The target is the cell wall synthesis protein Wag31 from Actinomycetes.

Target sequence: MTEHPARPTFRQAGFLQTGYAVADVDDFLDRVFAAIATGGVVPDILTARFATTRRGYDMAEVDQFLDEVVADLGGGAPAELTEEERAQEQQLRDMIRDLKDKKGR

Starting minibinder: SASAGGPVDRRDLRRFRFLLRRPLERFVREHGLDFSFVREVQRRVSERLDEYFRRGASMDDLFEMVRRVLEEQ

This is the structural model for those sequences.
Amino acid sequence: MTEHPARPTFRQAGFLQTGYAVADVDDFLDRVFAAIATGGVVPDILTARFATTRRGYDMAEVDQFLDEVVADLGGGAPAELTEEERAQEQQLRDMIRDLKDKKGR
Amino acid sequence: SASAGGPVDRRDLRRFRFLLRRPLERFVREHGLDFSFVREVQRRVSERLDEYFRRGASMDDLFEMVRRVLEEQ
Repeated sequence: MTEHPARPTFRQAGFLQTGYAVADVDDFLDRVFAAIATGGVVPDILTARFATTRRGYDMAEVDQFLDEVVADLGGGAPAELTEEERAQEQQLRDMIRDLKDKKGR
Repeated sequence: SASAGGPVDRRDLRRFRFLLRRPLERFVREHGLDFSFVREVQRRVSERLDEYFRRGASMDDLFEMVRRVLEEQ
């Protein structure tokens, strides 16, 4: 699955459109792939921020790839959830339990 | 970042997918279900996230969308 983590190729936004700054994304992914290759601590993907610029990387493609990386990490969480994040997670947990209990599953 | 009433940003979307995964995994372990349940719910939510974002969805809208996905399972 991540045995051969291929560096994705992102489309760049058009002349009049904004994307993520190429250098920011490339530098971040360099750290991510290095951490994956060494079994080290992957940088905090959930809070990563990138400068925006014209002709930068397509933001939807970058975000989609980062979502896939987070999903592939499994239980790999940021070091600590905020109080708001914990409340949101609890709300989701309650929703899942309640809906499945209603259906008898 | 968005609270219950404001539009989410792209960081909120990444955080939402992550926050959803852990409760799904816990539920699967607790009920002895196949982890494919987690992957399928995550896939269906992901398919809808960009459209919800483009429409100016709030966090409450994302929670309602998850509810609908779960009802379809």

All structures and binding effects here are computed predictions, not experimental findings.

H31R in the binder is predicted to leave binding essentially as is. His31, in helix 1, has no steady partner, while the arginine forms a salt bridge with target Asp101. The added charge pair brings no evident benefit, and the starting design stays.

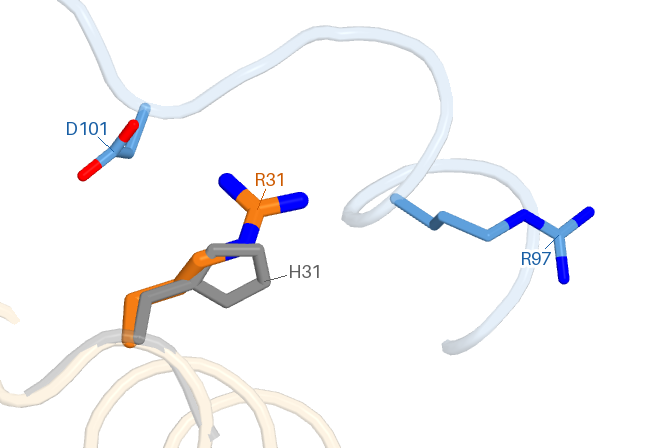
H31R near target Arg97 and Asp101, with the old binder overlaid on the new pose, the old side chain gray, the new orange and target residues blue. The close-ups each come from a single predicted structure, whose polar contacts are dashed; only those that persist from model to model count as bonds in the text.

The F18R variant, modelled with the target, is seemingly a weaker binder. Phe18 in helix 1 rests against target Leu46, Val70, Ala77 and Pro78. With arginine, no reliable binding pose emerges, probably because a charge suits this nonpolar patch poorly.

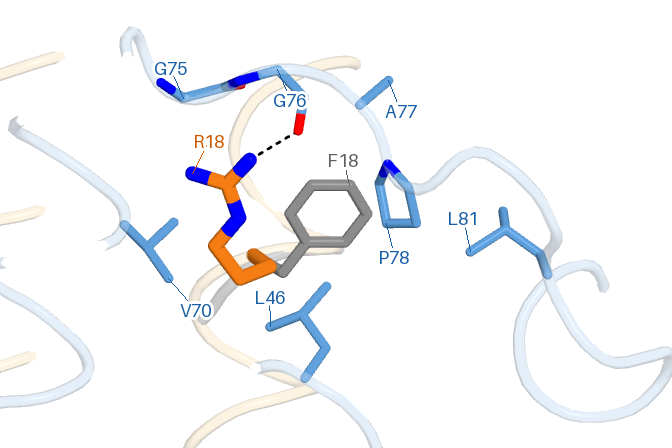
F18R among target Leu46, Val70, Ala77 and Pro78.

Next is R11H with R67K. Predicted call: little effect on binding. Binder His11 lies against target Arg49, removing a close pairing of positive charges, while Lys67 only grazes target Met95, where Arg67 packs. A gain and a loss may cancel. Neither change is kept.

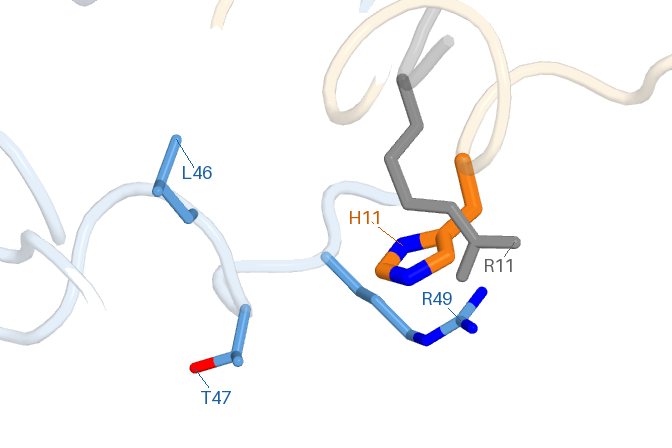
R11H beside target Leu46, Thr47 and Arg49.

R21Y with R67I in the binder is predicted to weaken binding. The original arginines, in helices 1 and 3, touch target Ala71 and Met95 respectively. The variant cannot be placed with confidence, and neither change can be singled out as the cause.

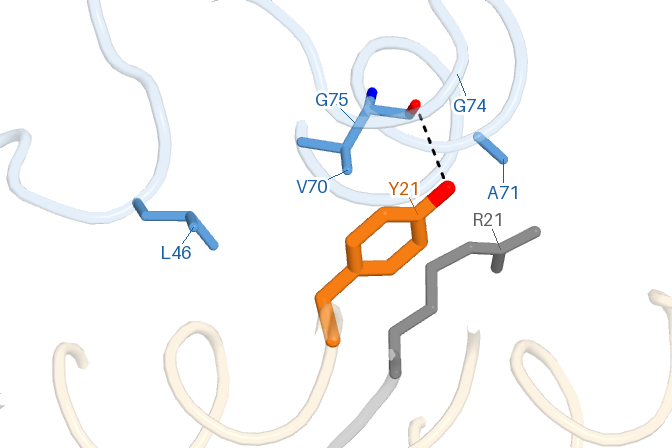
R21Y near target Val70, Ala71 and Gly74.

The variant with R11V and F27Y, modelled in the complex, is seemingly a much stronger binder. Val11 packs against target Arg49 in place of a like charge, and binder Asp9 gains a salt bridge to that arginine. Tyr27 keeps the phenylalanine's contacts with target Ile96 and Lys100. Relief of repulsion is a plausible reason, though the changes are not separated here. Both enter the best design so far.

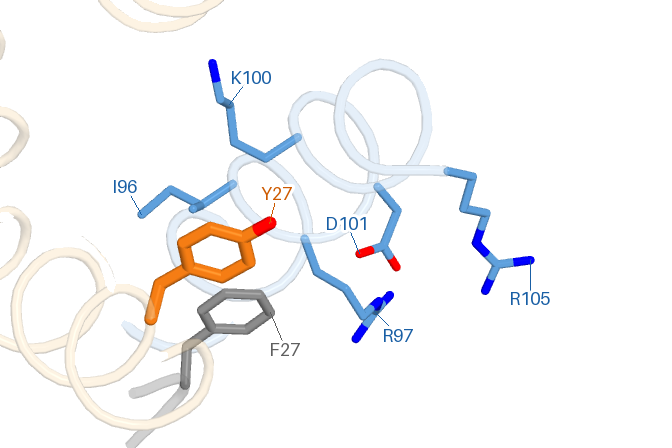
F27Y beside target Ile96 and Lys100.

Now comes F37D. Predicted call: binding stays about the same. Phe37 in binder helix 2 touches target Lys100, whereas aspartate finds no lasting partner. That contact appears dispensable, and the change is not kept.

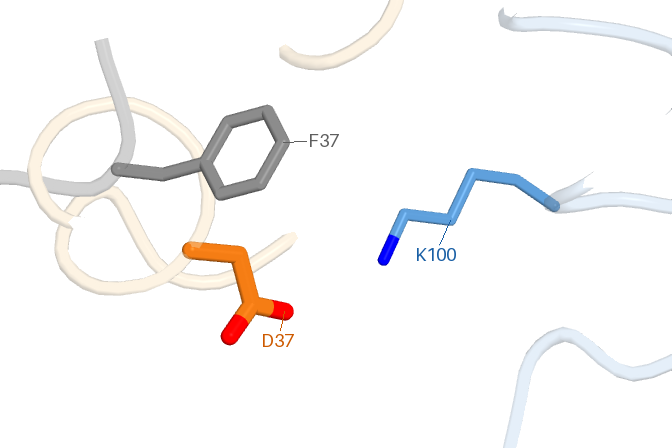
F37D near target Lys100.

L20R in the binder is predicted to weaken binding greatly. Leu20 in helix 1 meets target Leu92, and the arginine variant has no dependable pose. The likely cost is burying a charge where two hydrophobic side chains fit together.

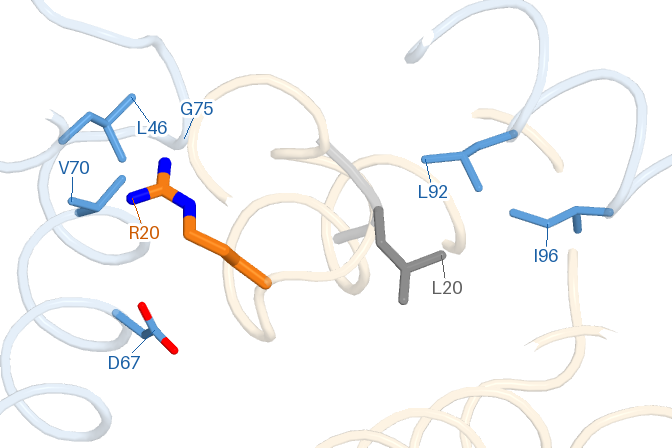
L20R overlaid on the earlier design's pose, near target Val70, Leu92 and Ile96.

The modelled E71K variant is seemingly no different as a binder. Either side chain at this helix 3 position leans on target Leu99, although a backbone hydrogen bond to target Lys103 disappears. Charge seems to matter little here, and Glu71 stays.

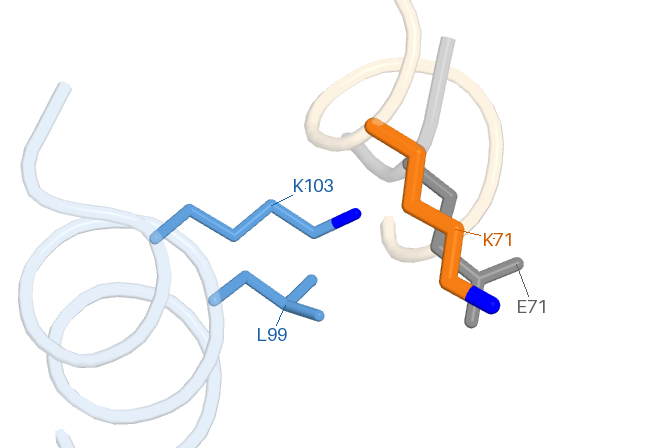
E71K beside target Leu99 and Lys103.

V11T is paired with R15L. Predicted call: reduces binding. Binder Thr11 touches target Thr47 as well as Arg49, but Leu15 loses the arginine's salt bridge to target Glu85 and hardly reaches it. Binder Arg14 also loses its hydrogen bond to the backbone of target Ile45. These losses may explain the decline, but either change could be responsible.

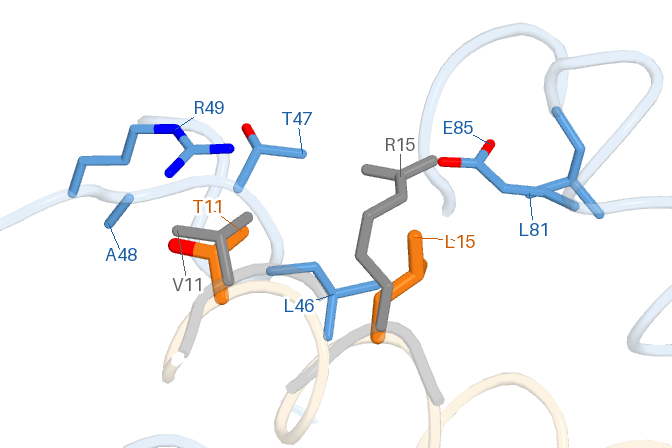
V11T and R15L near target Thr47, Arg49 and Glu85.

V11I in the binder is predicted to weaken binding. Isoleucine retains valine's contact with target Arg49 and adds Thr47, so the contacts alone do not explain the result. The site may have little room for the extra carbon.

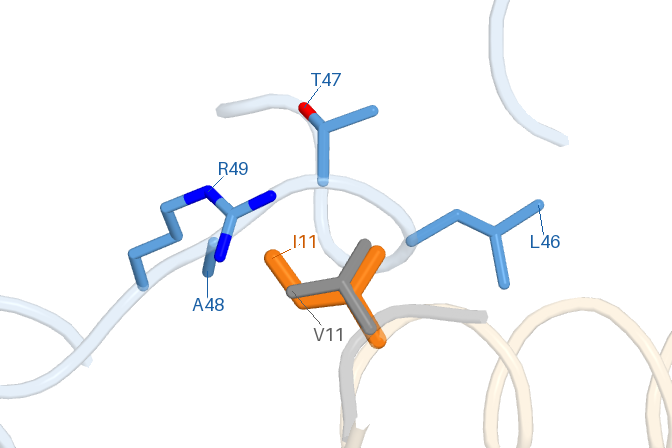
V11I beside target Thr47, Ala48 and Arg49.

The variant with V11L and R14M, modelled with the target, is seemingly a far weaker binder. Binder Arg14 donates hydrogen bonds to the target backbone at Ile45 and Ala48, pairs with Asp63 and packs against Leu46 and Leu66. Methionine cannot replace those polar bonds, which may be why no trustworthy pose appears. The larger Leu11, replacing valine beside target Arg49, could also contribute.

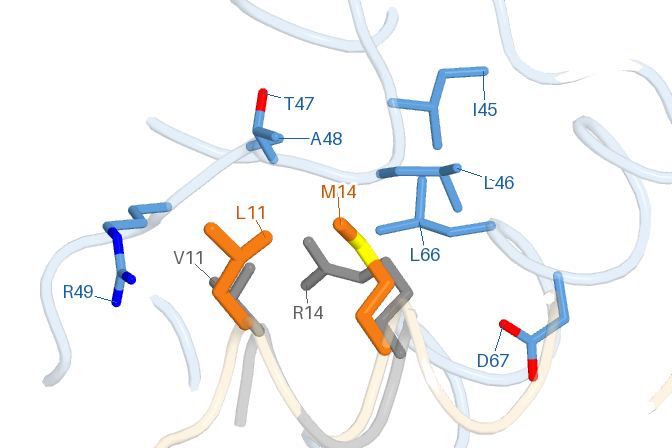
R14M and V11L overlaid on the earlier design's pose, near target Ile45, Ala48, Arg49 and Leu66.

Next is F18Y. Predicted call: enhances binding. The binder's ring still sits against target Leu46 and Val70, while binder Arg22 gains packing with target Glu89 and binder Pro23 trades target Leu92 for Ile96. Tyrosine plausibly preserves the aromatic fit while offering a hydroxyl to nearby backbone, though no steady hydrogen bond appears in this model. This becomes the best design so far.

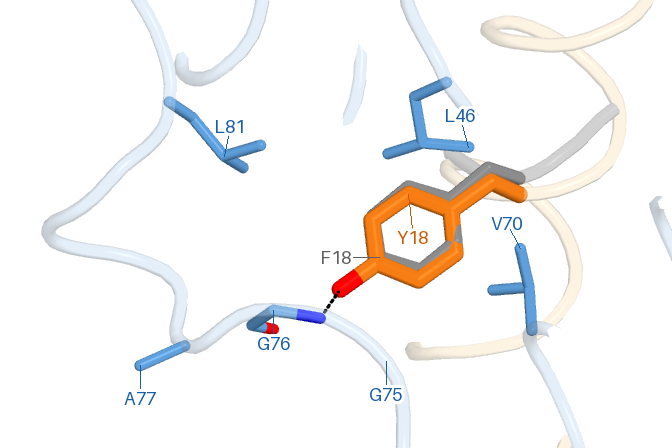
F18Y among target Leu46, Val70 and Gly75.

D9K with F63Q in the binder is predicted to weaken binding sharply. Lysine at loop position 9 gives up the salt bridge to target Arg49. In helix 3, Phe63 spans target Gln88, Gln91, Leu92 and Met95, whereas glutamine engages only Gln91. Its new hydrogen bond there apparently cannot offset the combined losses.

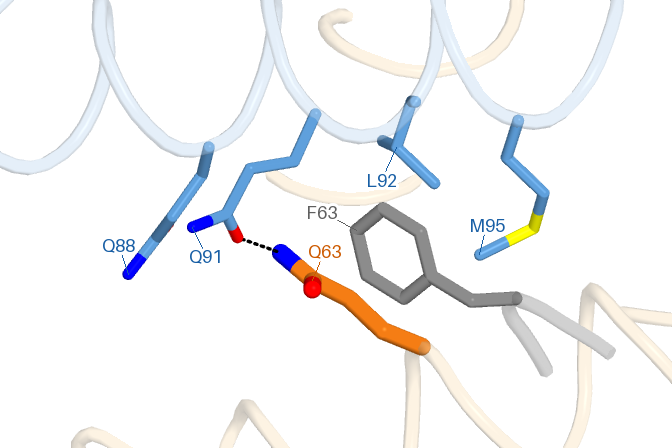
F63Q facing target Gln88, Gln91, Leu92 and Met95.

The modelled variant with V11R and Y18F is seemingly a much weaker binder. Phe18 keeps the ring contacts, but Arg11 again puts positive charge beside target Arg49, and binder Asp9 loses its salt bridge there. Binder Tyr27 is still present, which suggests that position 11 matters to the earlier gain, although undoing the favorable tyrosine at 18 probably adds to this drop.

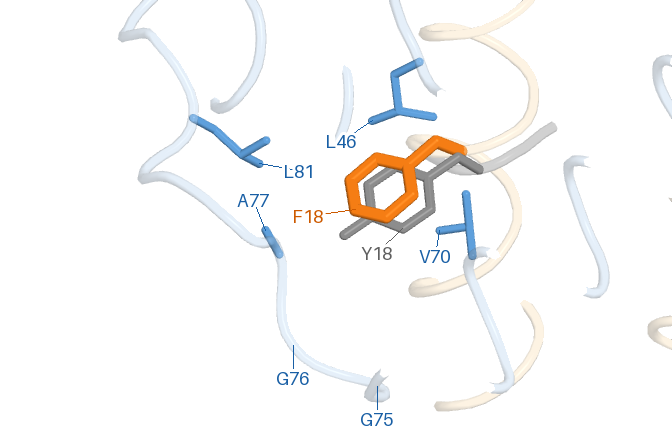
Y18F near target Leu46, Val70 and Gly75.

Attention turns to R22Y. Predicted call: reduces binding. Arg22 in binder helix 1 both packs and pairs with target Glu89, while tyrosine lies against target Pro78 instead. The ring contact seems a poor exchange for the salt bridge.

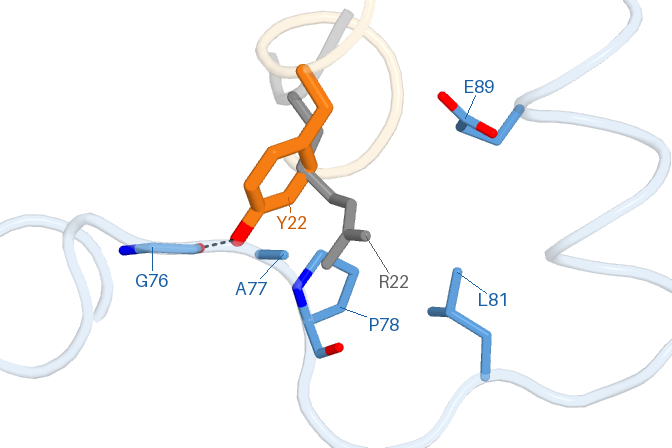
R22Y near target Pro78 and Glu89.

L70N in the binder is predicted to weaken binding. Leu70 in helix 3 nestles among target Met95, Ile96 and Leu99. Asparagine hydrogen bonds to the Met95 backbone but packs only against Leu99, suggesting that this surface favors hydrophobic coverage over an added polar bond.

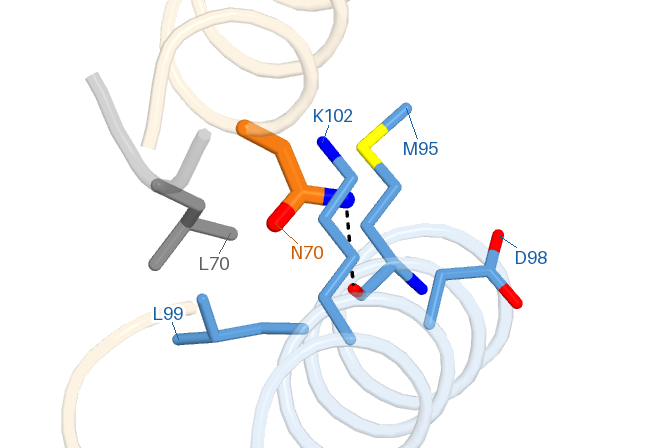
L70N near target Met95 and Leu99, with the old binder overlaid on the new pose.

The variant with S1D and R10N, modelled in the complex, is seemingly a far weaker binder. Binder Arg10 hydrogen bonds to target Tyr20, packs against Tyr20 and Met59, and pairs with Asp63. Asparagine holds none of these. Binder Asp1 also brings negative charge near target Glu84, which serine only brushes. The lost arginine looks the larger cost, but it is not tested alone.

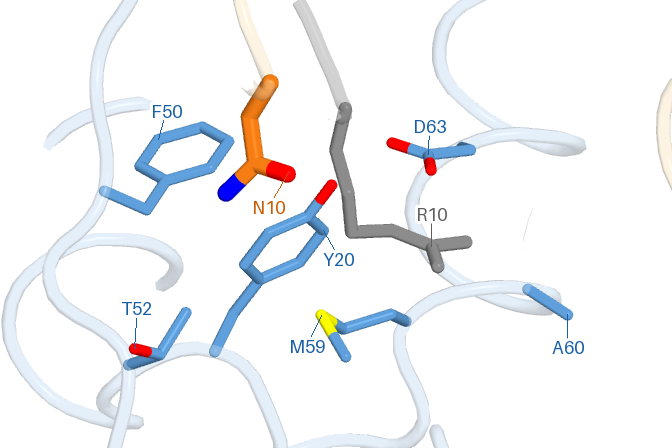
R10N near target Tyr20, Met59 and Asp63.

Now comes F53W. Predicted call: enhances binding. Phe53 in binder helix 2 has no steady target contact, while tryptophan reaches target Met59. The larger ring probably extends the hydrophobic interface, and the change is kept.

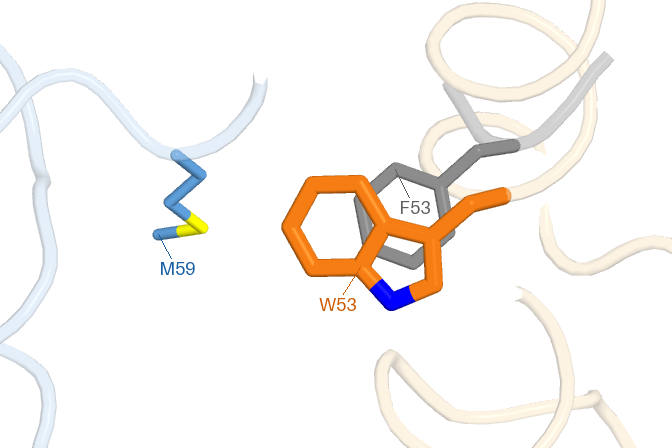
F53W beside target Met59.

The best design overall carries R11V, F18Y, F27Y and F53W. It is predicted to bind far better than the start, with a confidently modelled interface.

Final sequence: SASAGGPVDRVDLRRFRYLLRRPLERYVREHGLDFSFVREVQRRVSERLDEYWRRGASMDDLFEMVRRVLEEQ

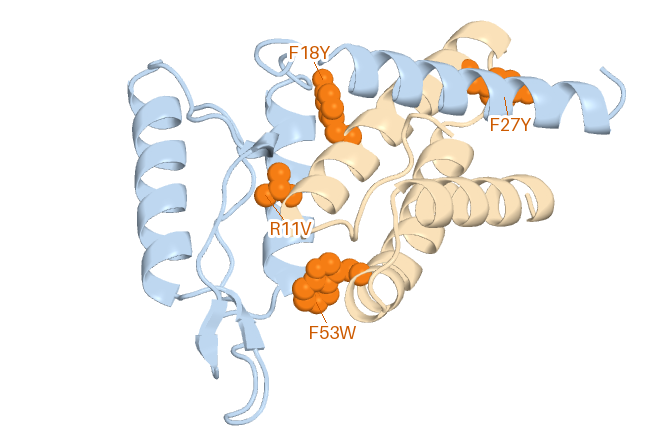
The final complex, with the target pale blue, the binder pale orange and side chains that differ from the start as orange spheres.

Against Wag31, the predictions favor a binder whose first helix presents arginines to acidic target residues: Arg10 and Arg14 to Asp63, Arg15 to Glu85, and Arg22 to Glu89. Of these, only Arg22 is tested alone. Beside target Arg49 the preference shifts to an acidic Asp9 and a small, nonpolar Val11 on the binder.

The predictions also favor broad hydrophobic packing, with binder Leu20, Phe63 and Leu70 covering target Leu92, Met95, Ile96 and Leu99. Tryptophan at binder position 53 reaches target Met59. Tyrosine at position 18 covers target Leu46 and Val70 and, in the final model, hydrogen bonds to the Gly75 backbone. Binder Tyr27 is retained without separate evidence of benefit, and the changes tried at 31, 37 and 71 matter little. The models disfavor arginine at binder positions 18 and 20, positive charge near target Arg49, extra bulk at binder position 11, and polar replacements that trade hydrophobic packing for a hydrogen bond.